# Side-chain swaps in a minibinder against a Polaribacter Lin1244/Lin1753-like protein

The target was the Lin1244/Lin1753-like N-terminal domain-containing protein from Polaribacter sp. SA4-10.

Target sequence: MNRKIKRLIKNFSGNGFLIYSFILTEIYRDKGYFLEWDNDADFDIFEALNISENLVNEVVNYSCLIGLFNQELWEEKNIITTKNIQEFWAKVAKIVKRKNQAVISDFLVKT

Starting minibinder: MSEEEERKERKEELLEKIEAVKKRITRYVDELEERRERYVERAEAGDEEGEEMVELVDEQLKVMKELLEELEELAEELKEAD

Computed backbone of the complex, before any changes:
Amino acid sequence: MNRKIKRLIKNFSGNGFLIYSFILTEIYRDKGYFLEWDNDADFDIFEALNISENLVNEVVNYSCLIGLFNQELWEEKNIITTKNIQEFWAKVAKIVKRKNQAVISDFLVKT
Amino acid sequence: MSEEEERKERKEELLEKIEAVKKRITRYVDELEERRERYVERAEAGDEEGEEMVELVDEQLKVMKELLEELEELAEELKEAD
């Protein structure tokens, strides 16, 4: 288990890792290479997990402080992502560019 | 309600939330494994894109399966911490 994940669990118990796991899964499964935190995202996590926006913000803030999520994008744009997620989707985009490339180009992280 | 009953309820709620997240991840893992099978067939037919996509799907499967393992460990720790 990653030291950063252990620190997250220590500070927020199981809810911290639940929130992290939910967000990471939604980014990979549906959103692409980032999640913009808005009213729809807040509603989805509350409906799925019955977890308040305040607790989600606390967990995301702490995750940024310890380096699990990109802090600058979170603070400036309410965007949740990681370098690893963006690198993964950059690889996907290279494969797809031979056929369809438009959706990802605005948010690609340099590899 | 006593403090012990409240702690038991919070523990049960957390275990239910863990199961809900595991279910979401499991559905995605199933989708990924179906995609993997199709990419393997393409790769065996000589399609280079198929090989590249198998590797990318395997990266995602590794991430998702590690989350499932950690969520199960969390659930077991909660049950043992009575």

Every structure and every verdict on binding here came from prediction, and none from measurement.

## E52S and L67G

The first candidate combined E52S and L67G in the binder's second helix and ranked far lower than the starting design, which remained the baseline. Binder Glu52 had rested against target Ile95, and Leu67 against target Phe17, Ser21 and Leu24. The new complex could not be modelled reliably. Glycine removes a hydrophobic side chain and tends to weaken a helix, a plausible cause, though the serine may have contributed.

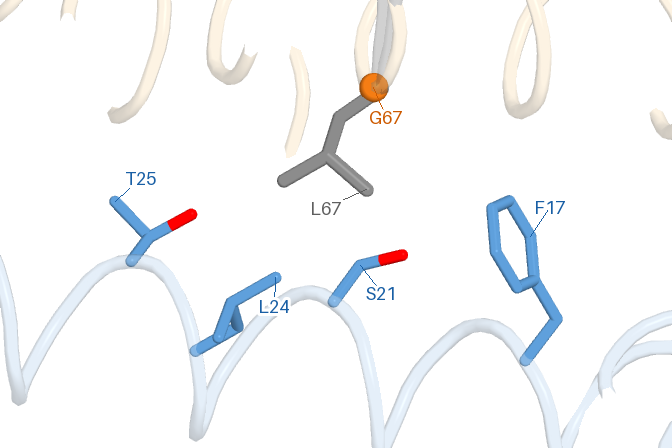
L67G, overlaid on the baseline pose, with the old side chain gray, the new residue orange, and target Phe17, Ser21, Leu24 and Thr25 blue. The close-ups each come from a single predicted structure, whose polar contacts are dashed; only those that persist from model to model count as bonds in the text.

## R24V and M64F

Together, R24V and M64F were predicted to be severely damaging. Arg24, in the binder's first helix, had touched target Phe22 and formed a salt bridge with Glu26, while lying near the like charge of Arg29. Binder Met64, in the second helix, had met target Thr25 and Tyr28. With no dependable pose for this candidate, the contacts could not show which swap was responsible.

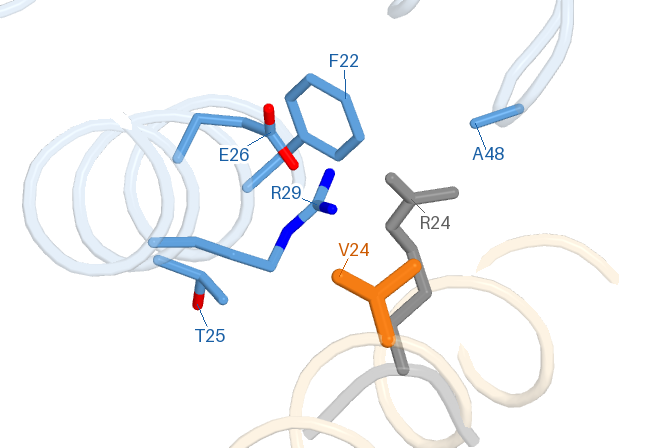
R24V beside target Phe22, Thr25, Glu26, Arg29 and Ala48.

## Y28F and E49K

The swaps Y28F and E49K were predicted to be tolerated, ranking about level with the baseline, and were not kept. Binder Phe28 still lay against target Tyr28 and Arg29, but lacked the tyrosine's hydrogen bond to the target backbone. Binder Lys49 stayed on target Ile95, exchanging a salt bridge with Lys99 for a place near the positive Lys97. Neither lost polar interaction appeared essential.

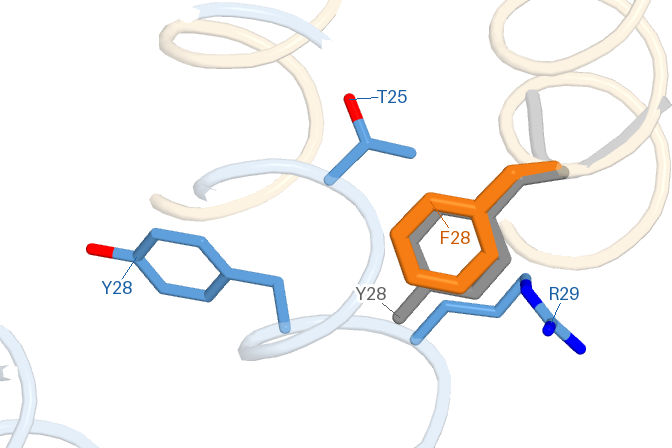
The binder's Y28F with target Thr25, Tyr28 and Arg29.

## L56K and L71R

With L56K and L71R, the design ranked far lower. In the binder's second helix, Leu56 had nestled among target Phe88, Lys91, Val92 and Ile95, and Leu71 had touched target Phe17. No trustworthy arrangement emerged after the swaps. Both put positive charge against largely nonpolar surface, which probably could not repay the cost of stripping water from it.

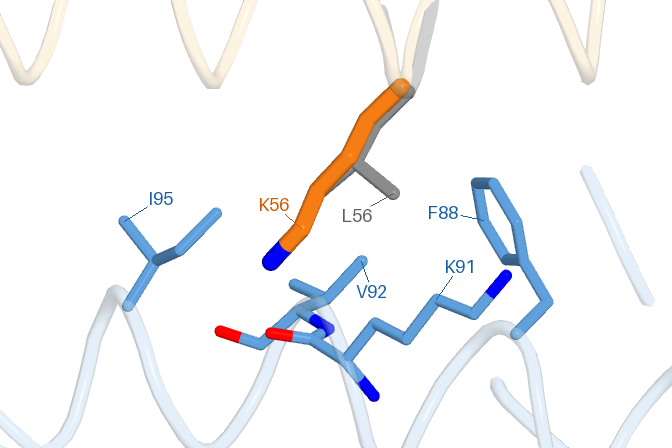
L56K, superimposed on the baseline pose, among target Phe88, Lys91, Val92 and Ile95.

## K17R and R24V

Pairing K17R with R24V in the first helix was predicted to be strongly advantageous, and this candidate became the baseline. Binder Arg17 retained the lysine's contacts with target Leu18, Leu49 and Ile51, and added hydrogen bonds to Asn15 and the backbone of Leu49 and Asn50. Arginine's broad guanidinium group is well suited to such a cluster of acceptors.

Binder Val24 kept target Phe22, giving up both the Glu26 salt bridge and the nearness to Arg29. Binder Val21 gained target Ser21 and Phe22, binder Tyr28 gained target Thr25 but lost its backbone hydrogen bond, and binder Glu59 lost its salt bridge to target Lys91. The new hydrogen bonds and relief of repulsion may both have helped. Since R24V was acceptable here, M64F became the likelier cause of the earlier setback.

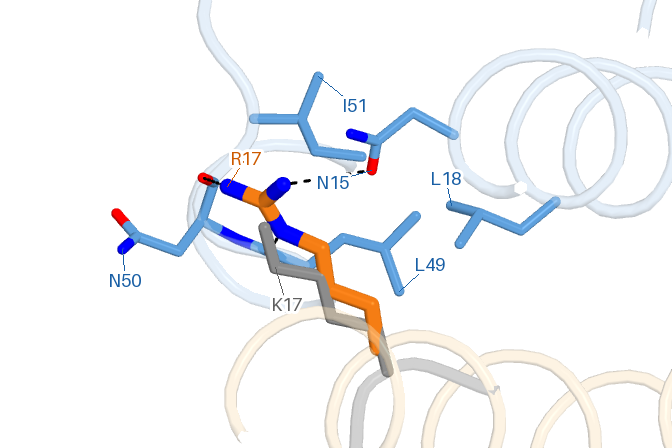
K17R with target Asn15, Leu18, Leu49, Asn50 and Ile51.

## I25V and Q60F

The candidate carrying I25V and Q60F ranked far below the new baseline. The shorter binder Val25 scarcely reached target Thr25, while binder Phe60 added target Val92 to the glutamine's partners, Tyr28 and Phe88. Farther away, binder Arg17 came off target Leu18 and Leu49, suggesting that the local gain came with a poorer overall seating.

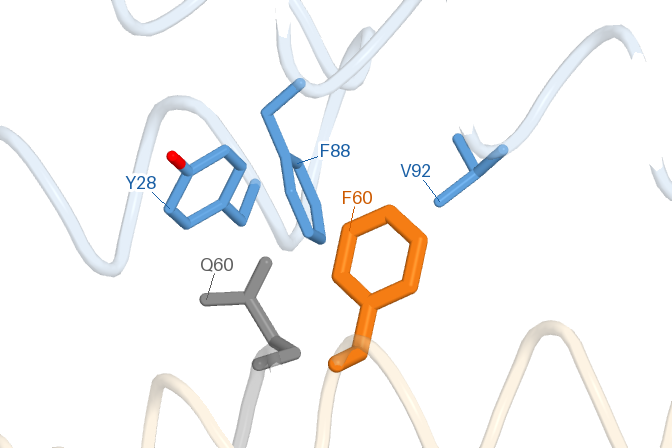
Q60F next to target Tyr28, Phe88 and Val92.

## E52D and L74V

E52D with L74V was predicted to be highly damaging. Binder Glu52 had leaned on target Ile95, and binder Leu74 had covered target Gly14. Afterwards, the binder's placement was uncertain. Both swaps preserved chemical character but shortened the side chain, so reach may have mattered, particularly opposite a glycine, which offers no side chain to close the gap.

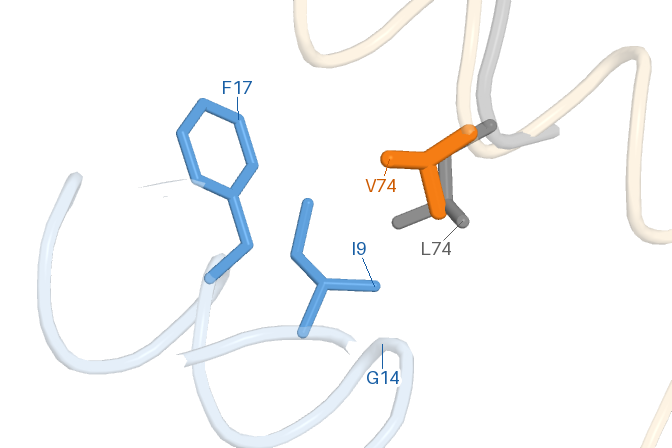
L74V near target Ile9, Gly14 and Phe17.

## L14F and L71A

Introducing L14F and L71A left the design ranked lower. Binder Phe14 held target Asn15 but lost Gly14, and binder Ala71 only grazed target Phe17, where leucine had engaged both Phe17 and Leu18. Contacts elsewhere shifted both ways, including a restored salt bridge from binder Glu59 to target Lys91. Looser packing at this end of the interface probably outweighed the gains.

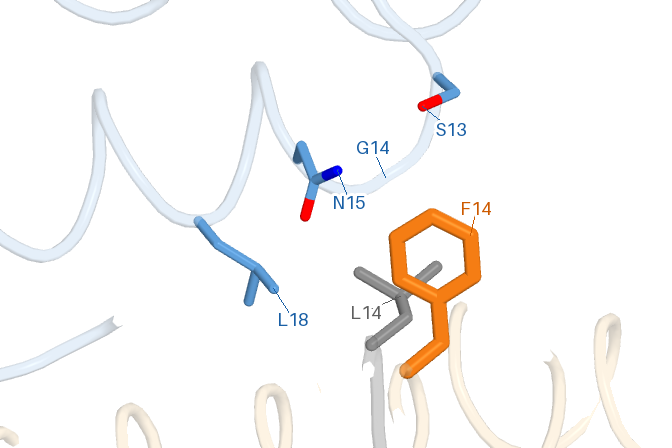
L14F alongside target Ser13, Gly14, Asn15 and Leu18.

## R17L and Q60Y

For R17L and Q60Y, the prediction was severe damage, with no credible bound pose. Leucine could not supply the hydrogen bonds that binder Arg17 had made to target Asn15, Leu49 and Asn50. Tyrosine also put a bulky ring where binder Gln60 had met target Tyr28 and Phe88. Either change could have caused the fall.

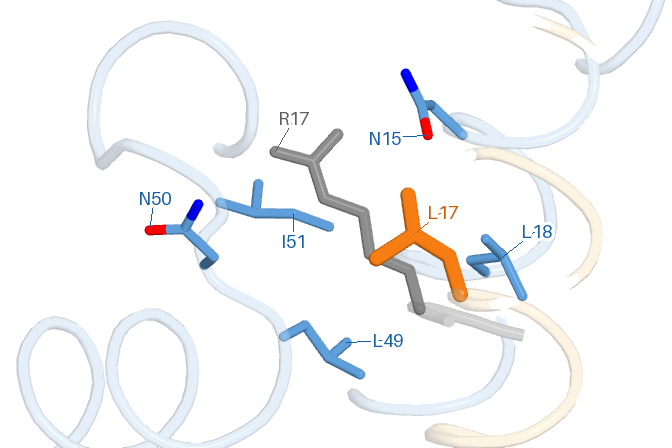
R17L amid target Asn15, Leu18, Leu49, Asn50 and Ile51.

## Q60E and V63M

Q60E and V63M, both in the second helix, ranked higher and were carried forward into the baseline. Binder Glu60, similar in shape to glutamine, stayed against target Tyr28 and Phe88. Binder Val63 had only brushed target Leu24, whereas the longer, flexible Met63 reached target Tyr28. Binder Val21 lost target Ser21, and binder Glu70 lost target Met1. Added packing on the aromatic residue was a plausible source of the gain, but neither swap was tested alone.

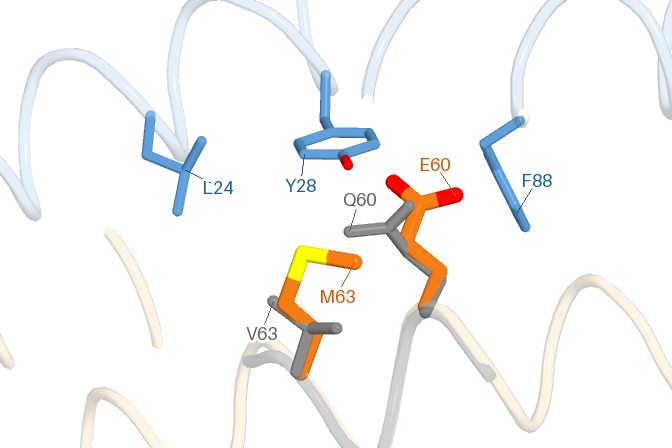
Q60E and V63M with target Leu24, Tyr28 and Phe88.

## E60H and L67I

Against the updated baseline, E60H with L67I ranked far lower. Binder His60 still contacted target Tyr28 and Phe88, but binder Ile67 made only marginal contact with target Phe17, Ser21 and Leu24. Binder Met64 also parted from target Tyr28. Isoleucine branches closer to the backbone than leucine and may have fitted this patch poorly despite its equal size.

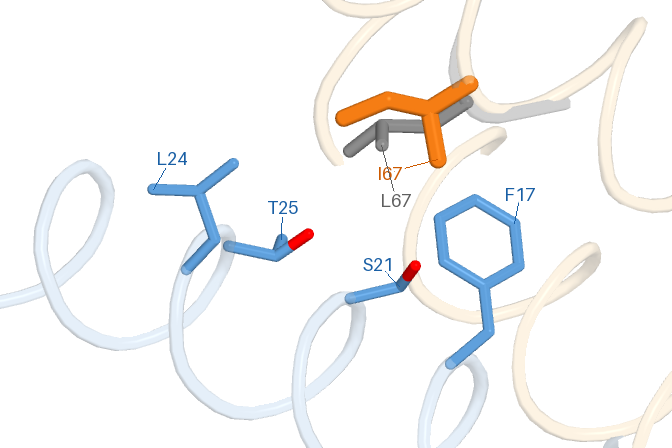
L67I facing target Phe17, Ser21, Leu24 and Thr25.

## E49L and E59D

The combination of E49L and E59D was predicted to be very damaging. Binder position 49 moved from target Ile95 and Val96 to Val103, and position 59 traded packing on target Phe88 for a salt bridge with Lys91. Binder Glu52 also paired with target Arg98, but the first helix lost contacts with target Phe22, Thr25 and Leu49. The new charge pairs apparently did not make up for the lost packing.

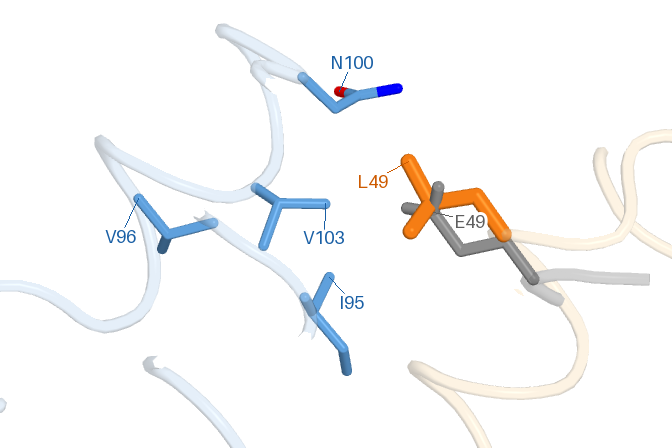
E49L with target Ile95, Val96, Asn100 and Val103.

## M53T and L67I

A candidate with M53T and L67I ranked much lower than the baseline. Binder Met53 had spanned target Val92, Ile95 and Val96, of which the short, polar threonine retained only Val96. Binder Ile67 again hardly met its patch, and binder Val21 and Val24 both lost target Phe22. The repeat strengthened the case against L67I without isolating it.

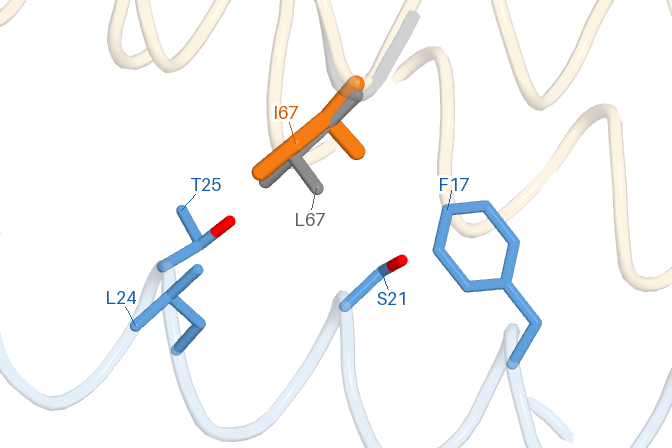
L67I and the surrounding target Phe17, Ser21, Leu24 and Thr25.

## E13D and R17V

E13D and R17V, in the first helix, were predicted to be heavily damaging, and the binder could not be placed with confidence. Binder Glu13 had hydrogen-bonded to target Asn50, beside the network made by binder Arg17. Aspartate has less reach and valine has no side-chain donors, so the pair probably dismantled this polar anchor.

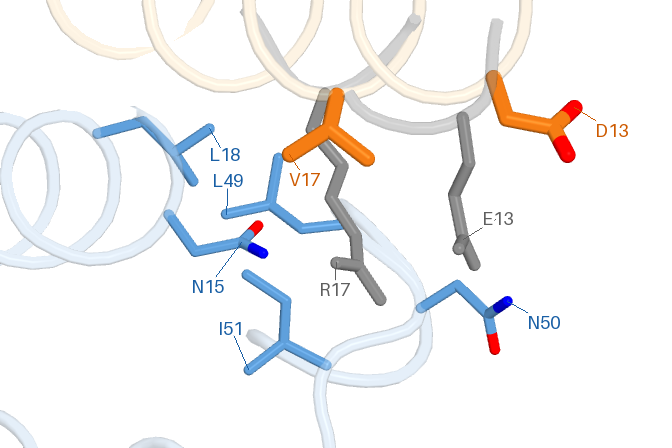
R17V and E13D, laid over the baseline pose, with target Asn15, Leu18, Leu49, Asn50 and Ile51.

## M64Y and L67F

Swapping in M64Y and L67F gave a far lower ranking and no reliable complex. Binder Met64 had fitted against target Thr25 and Tyr28, and binder Leu67 against target Phe17, Ser21 and Leu24. Rigid rings may have been too bulky so close to this target helix, in keeping with the earlier M64F candidate.

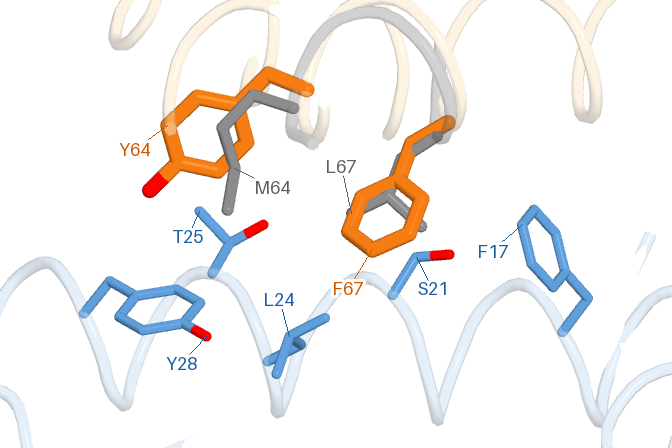
L67F and M64Y opposite target Phe17, Ser21, Leu24, Thr25 and Tyr28.

## M53W and L56M

M53W plus L56M was predicted to be sharply damaging. Between them, binder Met53 and Leu56 had covered target Phe88, Lys91, Val92, Ile95 and Val96. Both replacements were hydrophobic, yet the bound arrangement was unresolved. Shape therefore seemed to matter, with crowding by tryptophan one possible cause.

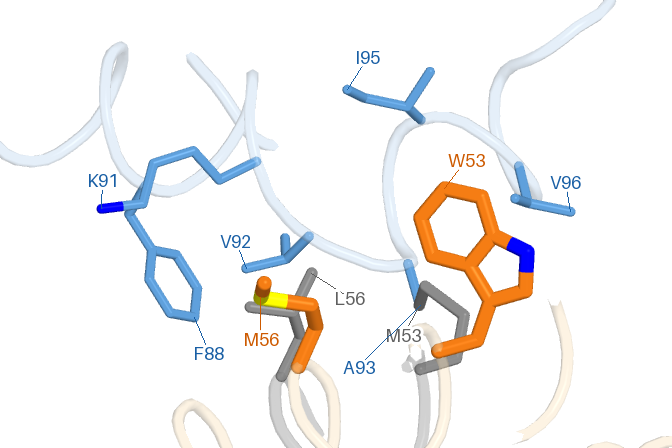
L56M and M53W by target Phe88, Lys91, Val92, Ile95 and Val96.

## E31A and L71R

The design bearing E31A and L71R ranked far lower and lacked a convincing pose. Binder Glu31 had only skimmed target Arg29, whereas binder Leu71 had sat against target Phe17 and Leu18. Charge on that hydrophobic patch was the likelier problem, as both candidates containing L71R fared alike.

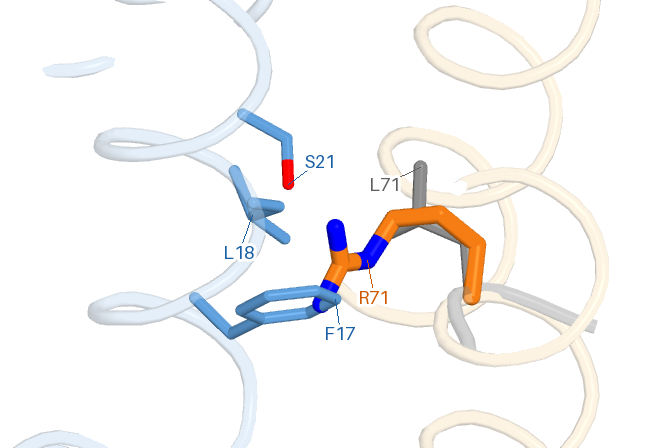
L71R, placed on the baseline pose, near target Phe17, Leu18 and Ser21.

## E31S and E52G

E31S and E52G together were predicted to be very damaging, leaving the binder's position in doubt. The old contacts, binder Glu31 glancing off target Arg29 and binder Glu52 lying on target Ile95, hardly explained so large a fall. Serine, aspartate and glycine at position 52 were all shorter and less helix-favoring than glutamate, which may have been their common weakness.

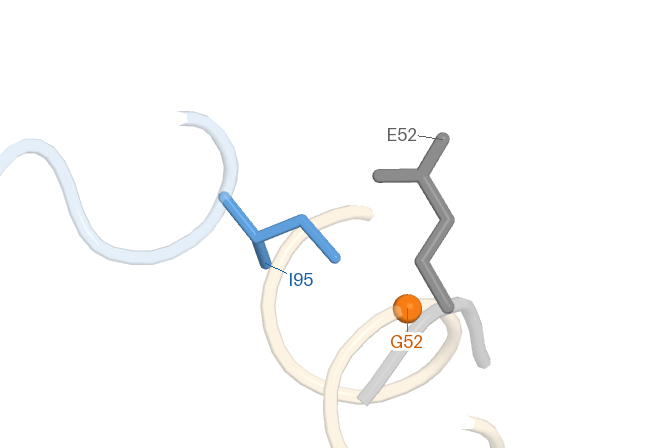
E52G next to target Ile95.

## V21F and E60Y

With V21F and E60Y, the candidate ranked far below the baseline. Binder Phe21 gained target Ser21 and Thr25 but lost Leu18, and binder Tyr60 kept target Phe88 but lost Tyr28. Despite some gains elsewhere, binder Arg17 separated from target Leu18 and Leu49, and binder Val24 from target Phe22. The larger rings probably displaced their neighbors.

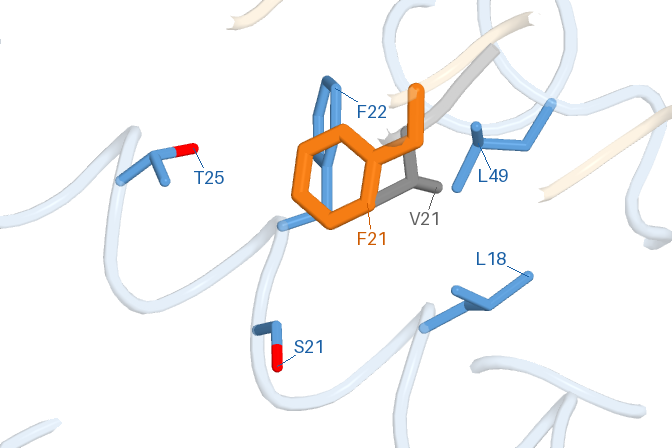
V21F among target Leu18, Ser21, Phe22, Thr25 and Leu49.

## K17R, R24V, Q60E and V63M together

The best design carried K17R, R24V, Q60E and V63M. It ranked far higher than the start, and its interface was predicted with confidence.

Final sequence: MSEEEERKERKEELLERIEAVKKVITRYVDELEERRERYVERAEAGDEEGEEMVELVDEELKMMKELLEELEELAEELKEAD

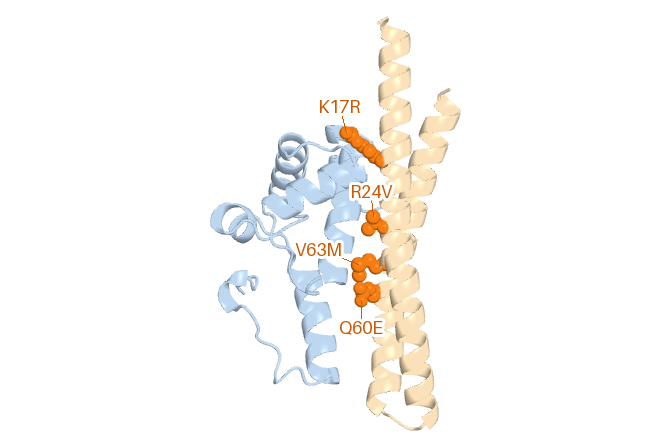
The whole final complex, with the target pale blue, the binder pale orange and the side chains that differ from the start as orange spheres.

## What the predictions favored

Because swaps came in pairs, preferences at single positions remained inferences. On the binder's first helix, the predictions favored arginine at 17, hydrogen-bonding to target Asn15 and the Leu49 and Asn50 backbone, with binder Glu13 alongside. Compact valines at 21 and 24 suited target Phe22, and isoleucine at 25 reached target Thr25. Either tyrosine or phenylalanine served at binder position 28.

On the second helix, they favored binder Met53 and Leu56 against the target surface from Phe88 to Val96, with binder Glu52 on target Ile95. Around target Tyr28, the preferred set was glutamate at 60 and flexible methionines at 63 and 64. Leucines at 67, 71 and 74, joined by Leu14 from the first helix, covered the target helix from Gly14 to Leu24.

The predictions disfavored candidates with aromatic rings at binder positions 14, 21, 53, 60, 64 or 67, positive charge at 56 or 71, or an aliphatic replacement for Arg17. The same held for isoleucine at 67 and for shorter side chains at 25, 52, 53, 67, 71 or 74. Salt bridges appeared comparatively expendable, while close hydrophobic fit and the Arg17 hydrogen bonds seemed to carry the modelled interface.